The target is a bacterial protein-tyrosine-phosphatase: MSYRNILFICHANTSRSIIAEALLKKMIAERALHDHLSVESGGIAAYARDGALVSMDARLVLRDEGIHIAPESVSTDLKRNRHMVADADLILAMTQEQVRMIRDAFPEADGKAVFTLKEFAGGQGDIEDPAGRDEDFFAACRDEIKRCLEQAIERLAPR

The starting design is a 90-residue helical minibinder: MLDEAKKYLEENFSILEILLILQEAIYYLERGPEFRGRVIRKLVRYLGPDIDDPEEKEELKEKLEEFIDKSKGKGELIREAFDYYFEKMQ

A model of the two together, with the target as the first chain:
Amino acid sequence: MSYRNILFICHANTSRSIIAEALLKKMIAERALHDHLSVESGGIAAYARDGALVSMDARLVLRDEGIHIAPESVSTDLKRNRHMVADADLILAMTQEQVRMIRDAFPEADGKAVFTLKEFAGGQGDIEDPAGRDEDFFAACRDEIKRCLEQAIERLAPR
Amino acid sequence: MLDEAKKYLEENFSILEILLILQEAIYYLERGPEFRGRVIRKLVRYLGPDIDDPEEKEELKEKLEEFIDKSKGKGELIREAFDYYFEKMQ
């Protein structure tokens, strides 16, 4: 089965899912896959909101990868943007809790492919929330997401 | 609202930079004084990556240190300032 519309989710959409979206978009551009794949991200927690600024820590770890998030970039609350869930072909969460949350609260996800990013990449476990942790933890989180995406892109590329 | 802080920020930074500085000031106030160095380092890394002149970079650091130190005990005002500039950006 071929996936086209990829949606990354995390709790707030200010760090983990932003990092994943940005890294995959860069990989898509490097491989000229933009006609085949589109990528978005959103937050699923009760406290998620539209319009929160992307965290400084996420901005810094992405800049180290050559990715420059616009200063005014903001989060998206999936509870207020259910069309993004409805339009997705593949939903990639950071944790199993988030998989359960989208299944429980979003009928738009019924029958869709929903995995953690680590599962989709052929592994197990969760990508731990880096919020409140130091610079090295955020860099390790980015590196873990990047490794997962390097495996995942092989499943997302046509053929 | 700290009118002096607003004037200082607007004399030294763009609206977008002000939002990021206020975001980090809120982080600092929530975490406590042991995070001062980390907050300043993040801000200098983000705002000054293209500054080659060491004196100019030190001036940026001093401006940021001054603002962060003056924010101590002023969390409600810092959050109000954030909301003000976020609305201006819209």

The site on the target combines nonpolar side chains (Leu53, Met56, Leu60, Pro71, Val74) with charged ones (Asp57, Arg59, Arg63, Asp64, Asp134, Glu135). The binder's helices 2 and 3 meet around target Met56, with helix 3 offering basic side chains to the target's acids, while helix 5 rests against the target's loops. All structures and binding effects here are computed, and none is an experimental measurement.

Each candidate is built on the best design so far and compared with it, and only improvements carry forward.

Q: What does R45E, a charge reversal in the binder's helix 3, do?

A: Predicted affinity holds steady. Binder Arg45 forms a salt bridge with target Asp64 but sits near the like charge of Arg63. Glutamate keeps the contact with target Leu60 and the backbone hydrogen bond to Arg63, loses the bridge, and lands near target Glu135, apparently trading one repulsion for another.

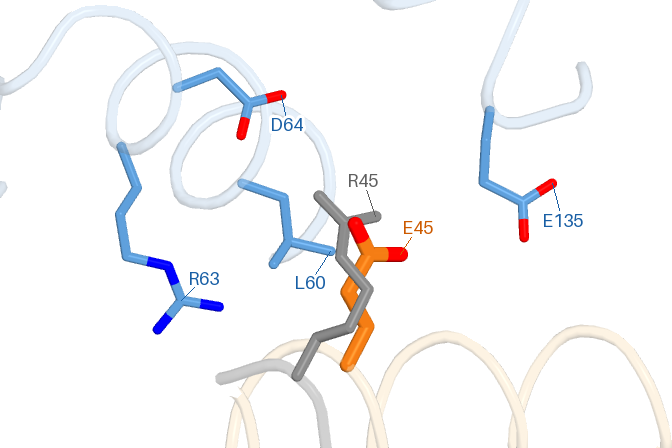
R45E, with the old side chain in gray, the new one in orange, and target Leu60, Arg63, Asp64 and Glu135 in blue. The close-ups each come from a single predicted structure, whose polar contacts are dashed; a bond that most other predictions lack is treated as absent in the text.

Q: And R45L, which removes the charge?

A: Again, computed binding is about the same. Leucine retains only the backbone hydrogen bond to target Arg63, which suggests that arginine's attractions and repulsion roughly cancel here.

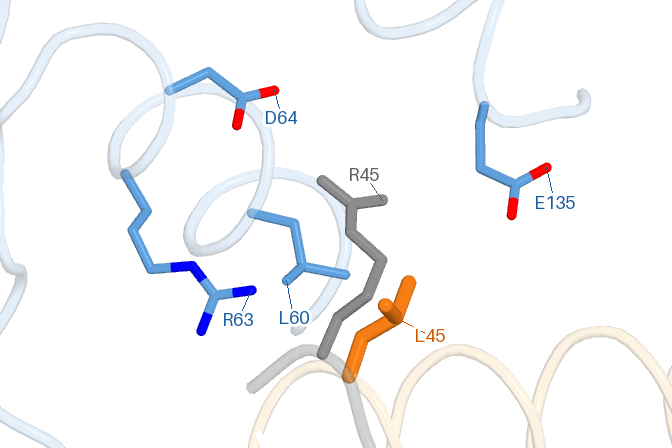
R45L beside target Leu60, Arg63, Asp64 and Glu135.

Q: How do E24Y in helix 2 and F82Y in helix 5 fare together?

A: Predicted affinity falls sharply. Binder Glu24 lies against target Met56, and binder Phe82 against target Leu53. The candidate cannot be placed reliably on the target, so its contacts are unknown. Extra bulk at 24 or a hydroxyl beside a nonpolar contact at 82 could be responsible.

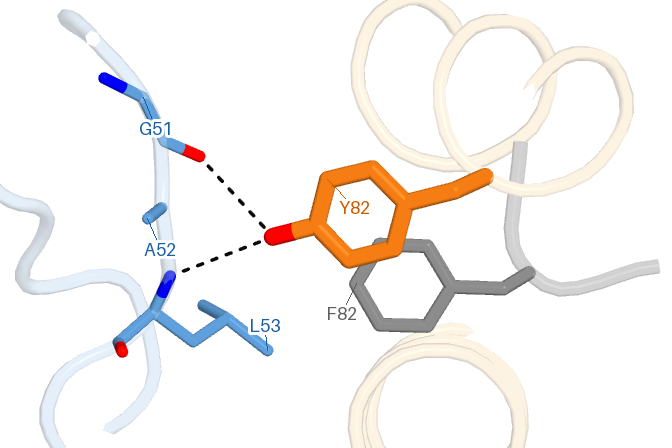
F82Y with target Gly51, Ala52 and Leu53.

Q: What about L20V in helix 2 with K42S in helix 3?

A: The pair is computed to be unfavorable, and its binding geometry is uncertain. Binder Leu20 touches target Met56 and Arg59, while binder Lys42 lies along Met56 and Leu60 and pairs its charge with Asp57. The shorter side chains probably cannot reach these partners, though their separate effects are unknown.

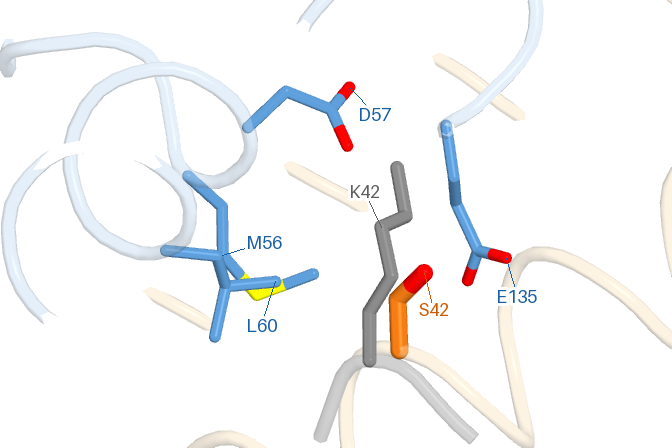
K42S with target Met56, Asp57, Leu60 and Glu135.

Q: What follows from L16H plus E24L, both in helix 2?

A: Predicted affinity drops steeply, leaving no dependable model of the complex. The replacements alter binder Leu16, which meets target Pro71, and Glu24, which meets target Met56. Both candidates that replace Glu24 fare badly, hinting that it matters, but neither changes it alone.

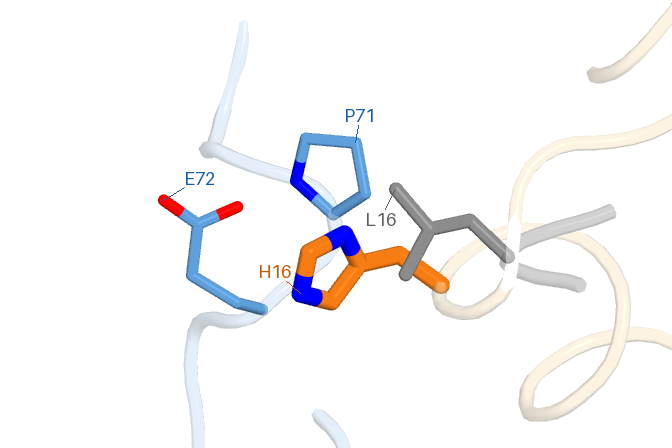
L16H near target Pro71 and Glu72.

Q: How does helix 3 respond to R38E and Y46L?

A: Predicted affinity falls, and no clear bound arrangement emerges. Binder Arg38 rests against target Asp134, where a glutamate might be repelled. Binder Tyr46 spreads over target Met56, Arg59 and Leu60, a surface leucine would probably cover less fully. Either could explain the loss.

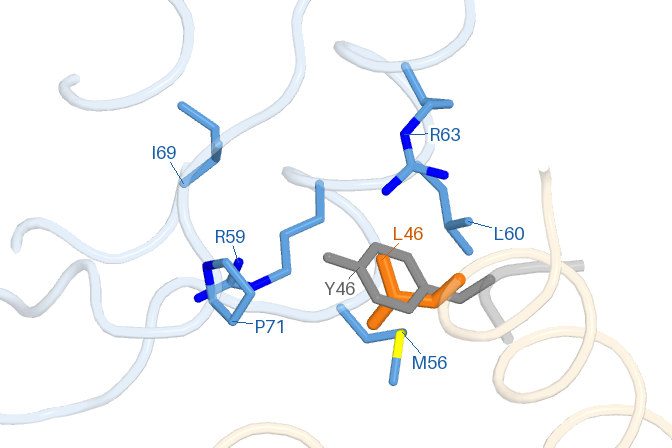
Y46L with target Met56, Arg59, Leu60 and Arg63 among the residues drawn.

Q: And R41H with Y46S, on the same helix?

A: This candidate is computed to be strongly unfavorable. Histidine is shorter than arginine and mostly neutral, so it is unlikely to keep binder Arg41's salt bridge to target Glu135, and serine offers little of tyrosine's surface. Both explanations are inferences, since the new contacts cannot be assigned.

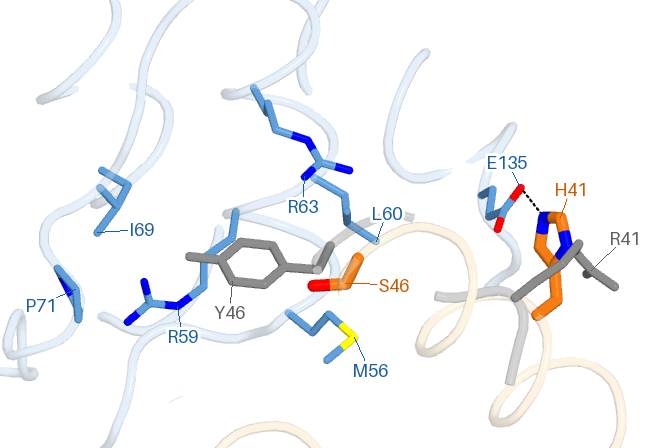
Y46S and R41H with target residues including Met56, Arg59, Leu60, Arg63 and Glu135.

Q: What happens with E17F in helix 2?

A: Predicted affinity rises, and E17F joins the best design so far. Neither glutamate nor phenylalanine touches the target consistently at this stage, so the contacts do not explain the gain.

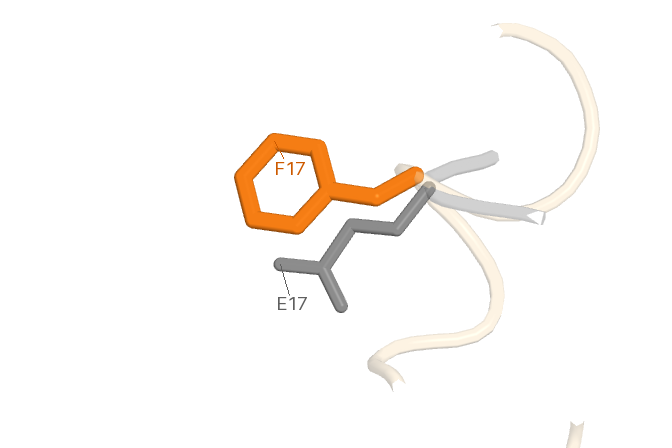
E17F, with no target residue near enough to draw.

Q: What do L19K and Q23F, also in helix 2, do?

A: They bring a large fall in predicted affinity, with no trustworthy placement of the binder. In the best design so far, binder Leu19 and Gln23 both touch target Leu53, and Gln23 hydrogen-bonds to the target backbone at Leu53 and Val54. A phenylalanine side chain cannot make those bonds, and lysine brings charge to a nonpolar contact. Either may contribute.

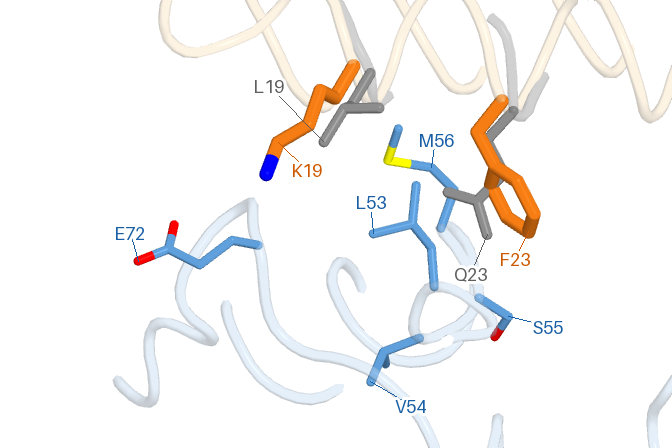
Q23F and L19K with target Leu53, Val54, Ser55, Met56 and Glu72.

Q: How does F86P in helix 5 turn out?

A: It is computed to be unfavorable. Binder Phe86 leans on target Val74, whereas proline makes no lasting contact, and binder Leu19 also loses its hold on target Leu53. Proline lacks a backbone NH, so it may distort this helix as well as shorten the side chain's reach.

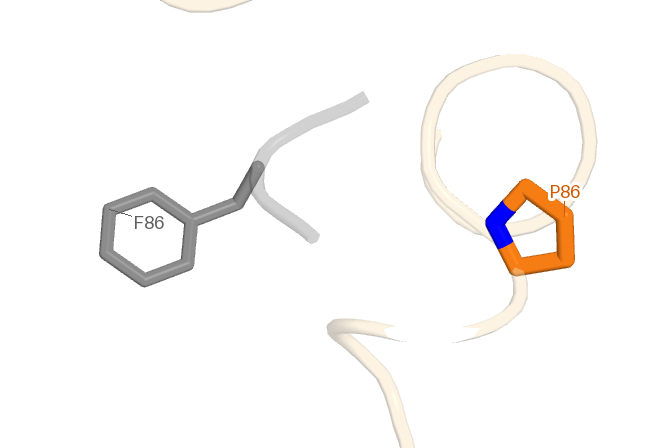
F86P, with the old binder overlaid on the new pose and no target residue near enough to draw.

Q: What about P49E, in the loop after helix 3, together with F86M?

A: Predicted affinity rises, and both replacements carry forward. Binder Pro49 only grazes target Arg63, but Glu49 lies against it and forms a salt bridge. Binder Met86 exchanges phenylalanine's contact with target Val74 for light touches on Gly51, Leu53 and Val74. The new charge pair is a plausible cause, although neither replacement is tested alone.

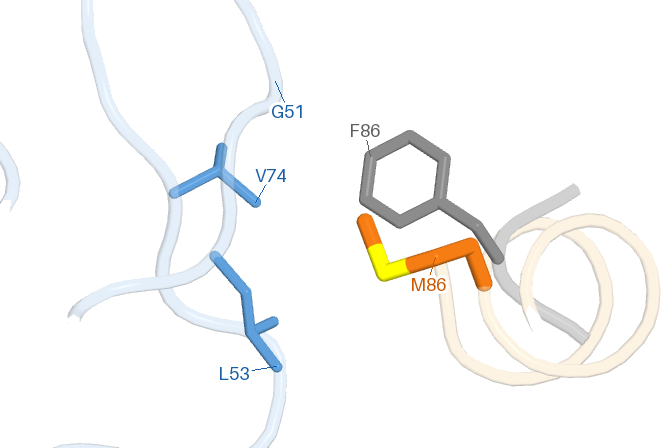
F86M with target Gly51, Leu53 and Val74.

Q: What does L19P do in helix 2?

A: Predicted affinity rises sharply, making this the best design so far. Binder Leu19, which by now rests against target Glu72, gives way to a proline that just brushes Leu53. The new contacts appear elsewhere: binder Phe17 and Leu20 settle against target Pro71, and binder Tyr46 hydrogen-bonds to target Arg59. Proline may reshape the early part of the helix so that other residues fit more closely.

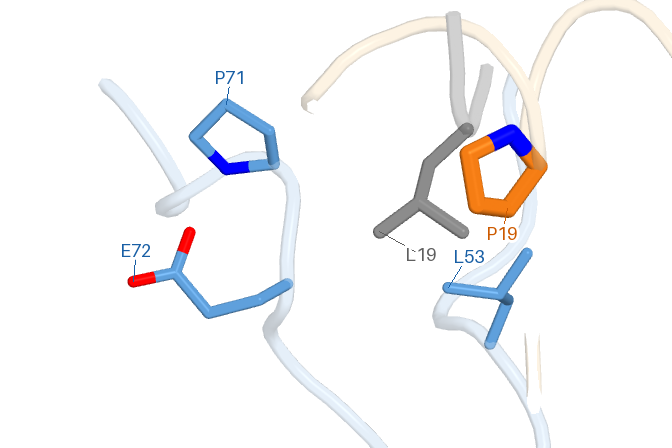
L19P with target Leu53, Pro71 and Glu72.

Q: Back in helix 3, what is the effect of R45D?

A: Predicted affinity falls. Binder Arg45 now touches target Leu60 and bridges to both Asp64 and Glu135. Aspartate swaps these for a salt bridge and backbone hydrogen bond to target Arg63, while binder Tyr46 loses its contact with that arginine. Glutamate and leucine are tolerated in the starting design, so the cost may reflect the changed interface or aspartate's poor fit in helices.

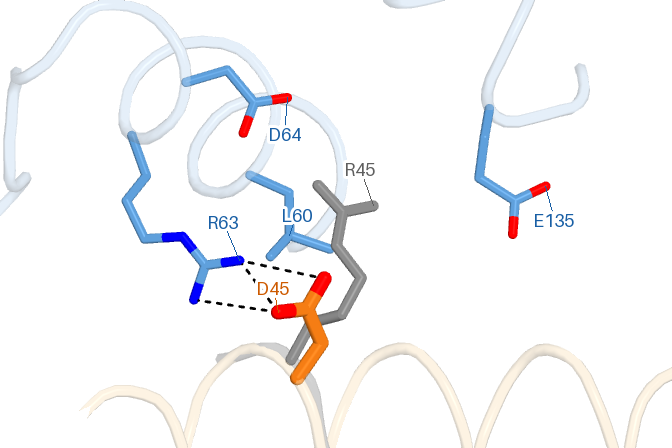
R45D with target Leu60, Arg63, Asp64 and Glu135.

Q: How does F35W, earlier in that helix, compare?

A: It is computed to be roughly neutral. Binder Phe35 has no stable partner on the target, and the larger tryptophan only skims target Gly132, apparently too lightly to matter.

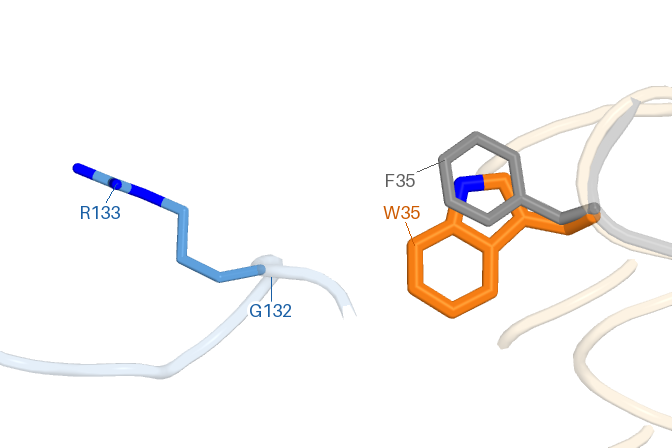
F35W near target Gly132 and Arg133.

Q: What comes of K70Y in helix 4?

A: Predicted affinity is essentially unchanged. Neither side chain engages the target consistently, and a firmer contact between binder Leu16 and target Pro71 brings no evident benefit.

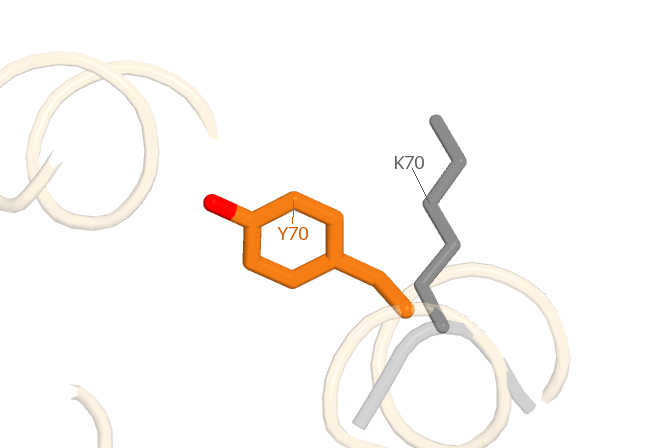
K70Y, with no target residue within drawing distance.

Q: What does L16E do in helix 2?

A: Computed binding stays level, so the replacement is not kept. Binder Leu16 lightly touches target Pro71 and Glu72, and glutamate sits more firmly against Pro71. The position does not seem to require a nonpolar side chain.

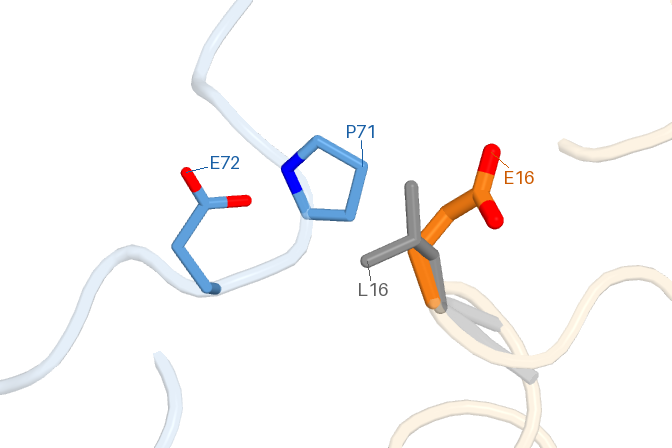
L16E beside target Pro71 and Glu72.

Q: And L16E combined with R45K?

A: Predicted affinity again hardly moves. Binder Glu16 meets target Pro71 as before. Binder Lys45 keeps the contact with target Leu60 and the bridge to Asp64, loses the bridge to Glu135, and adds a backbone hydrogen bond to Arg63. Another long, basic side chain appears to be an adequate substitute.

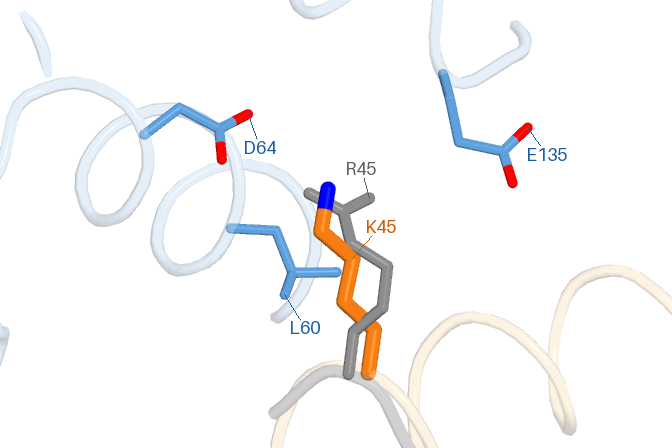
R45K with target Leu60, Asp64 and Glu135.

The best design overall carries E17F, L19P, P49E and F86M. Its predicted affinity is far above that of the start, and its interface is modelled with confidence.

Its sequence is: MLDEAKKYLEENFSILFIPLILQEAIYYLERGPEFRGRVIRKLVRYLGEDIDDPEEKEELKEKLEEFIDKSKGKGELIREAFDYYMEKMQ

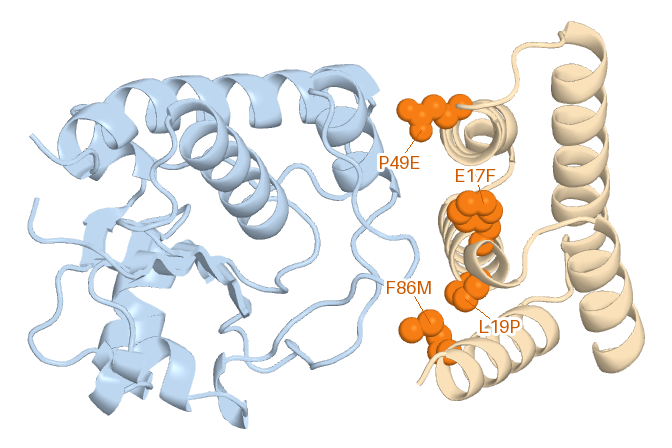
The final complex, with the target in pale blue, the binder in pale orange, and side chains that differ from the start as orange spheres.

For this target, the predictions favor sizeable nonpolar or aromatic side chains over its Met56, Arg59 and Leu60 patch, supplied by binder Leu20 and Tyr46, with Glu24 alongside. Binder Gln23, Phe82 and Met86 gather around target Leu53, while binder Phe17 and Leu20 cover target Pro71. That last contact arrives with proline at binder position 19, the replacement with the largest computed gain.

Around this core, the predictions favor long, complementary charges: binder Lys42 for target Asp57, Arg41 for target Glu135, arginine or lysine at 45 for target Asp64, and Glu49 for target Arg63. Glu49 also hydrogen-bonds to target His68, and binder Arg38 lies against target Asp134. Binder positions 16, 35 and 70 each accept a change with little effect.

The predictions argue against aspartate at binder position 45 and proline at 86. They also caution against shrinking Leu20, Lys42 or Tyr46, replacing Gln23 or Glu24, or removing the positive charge at 38 or 41, although that evidence comes only from paired replacements.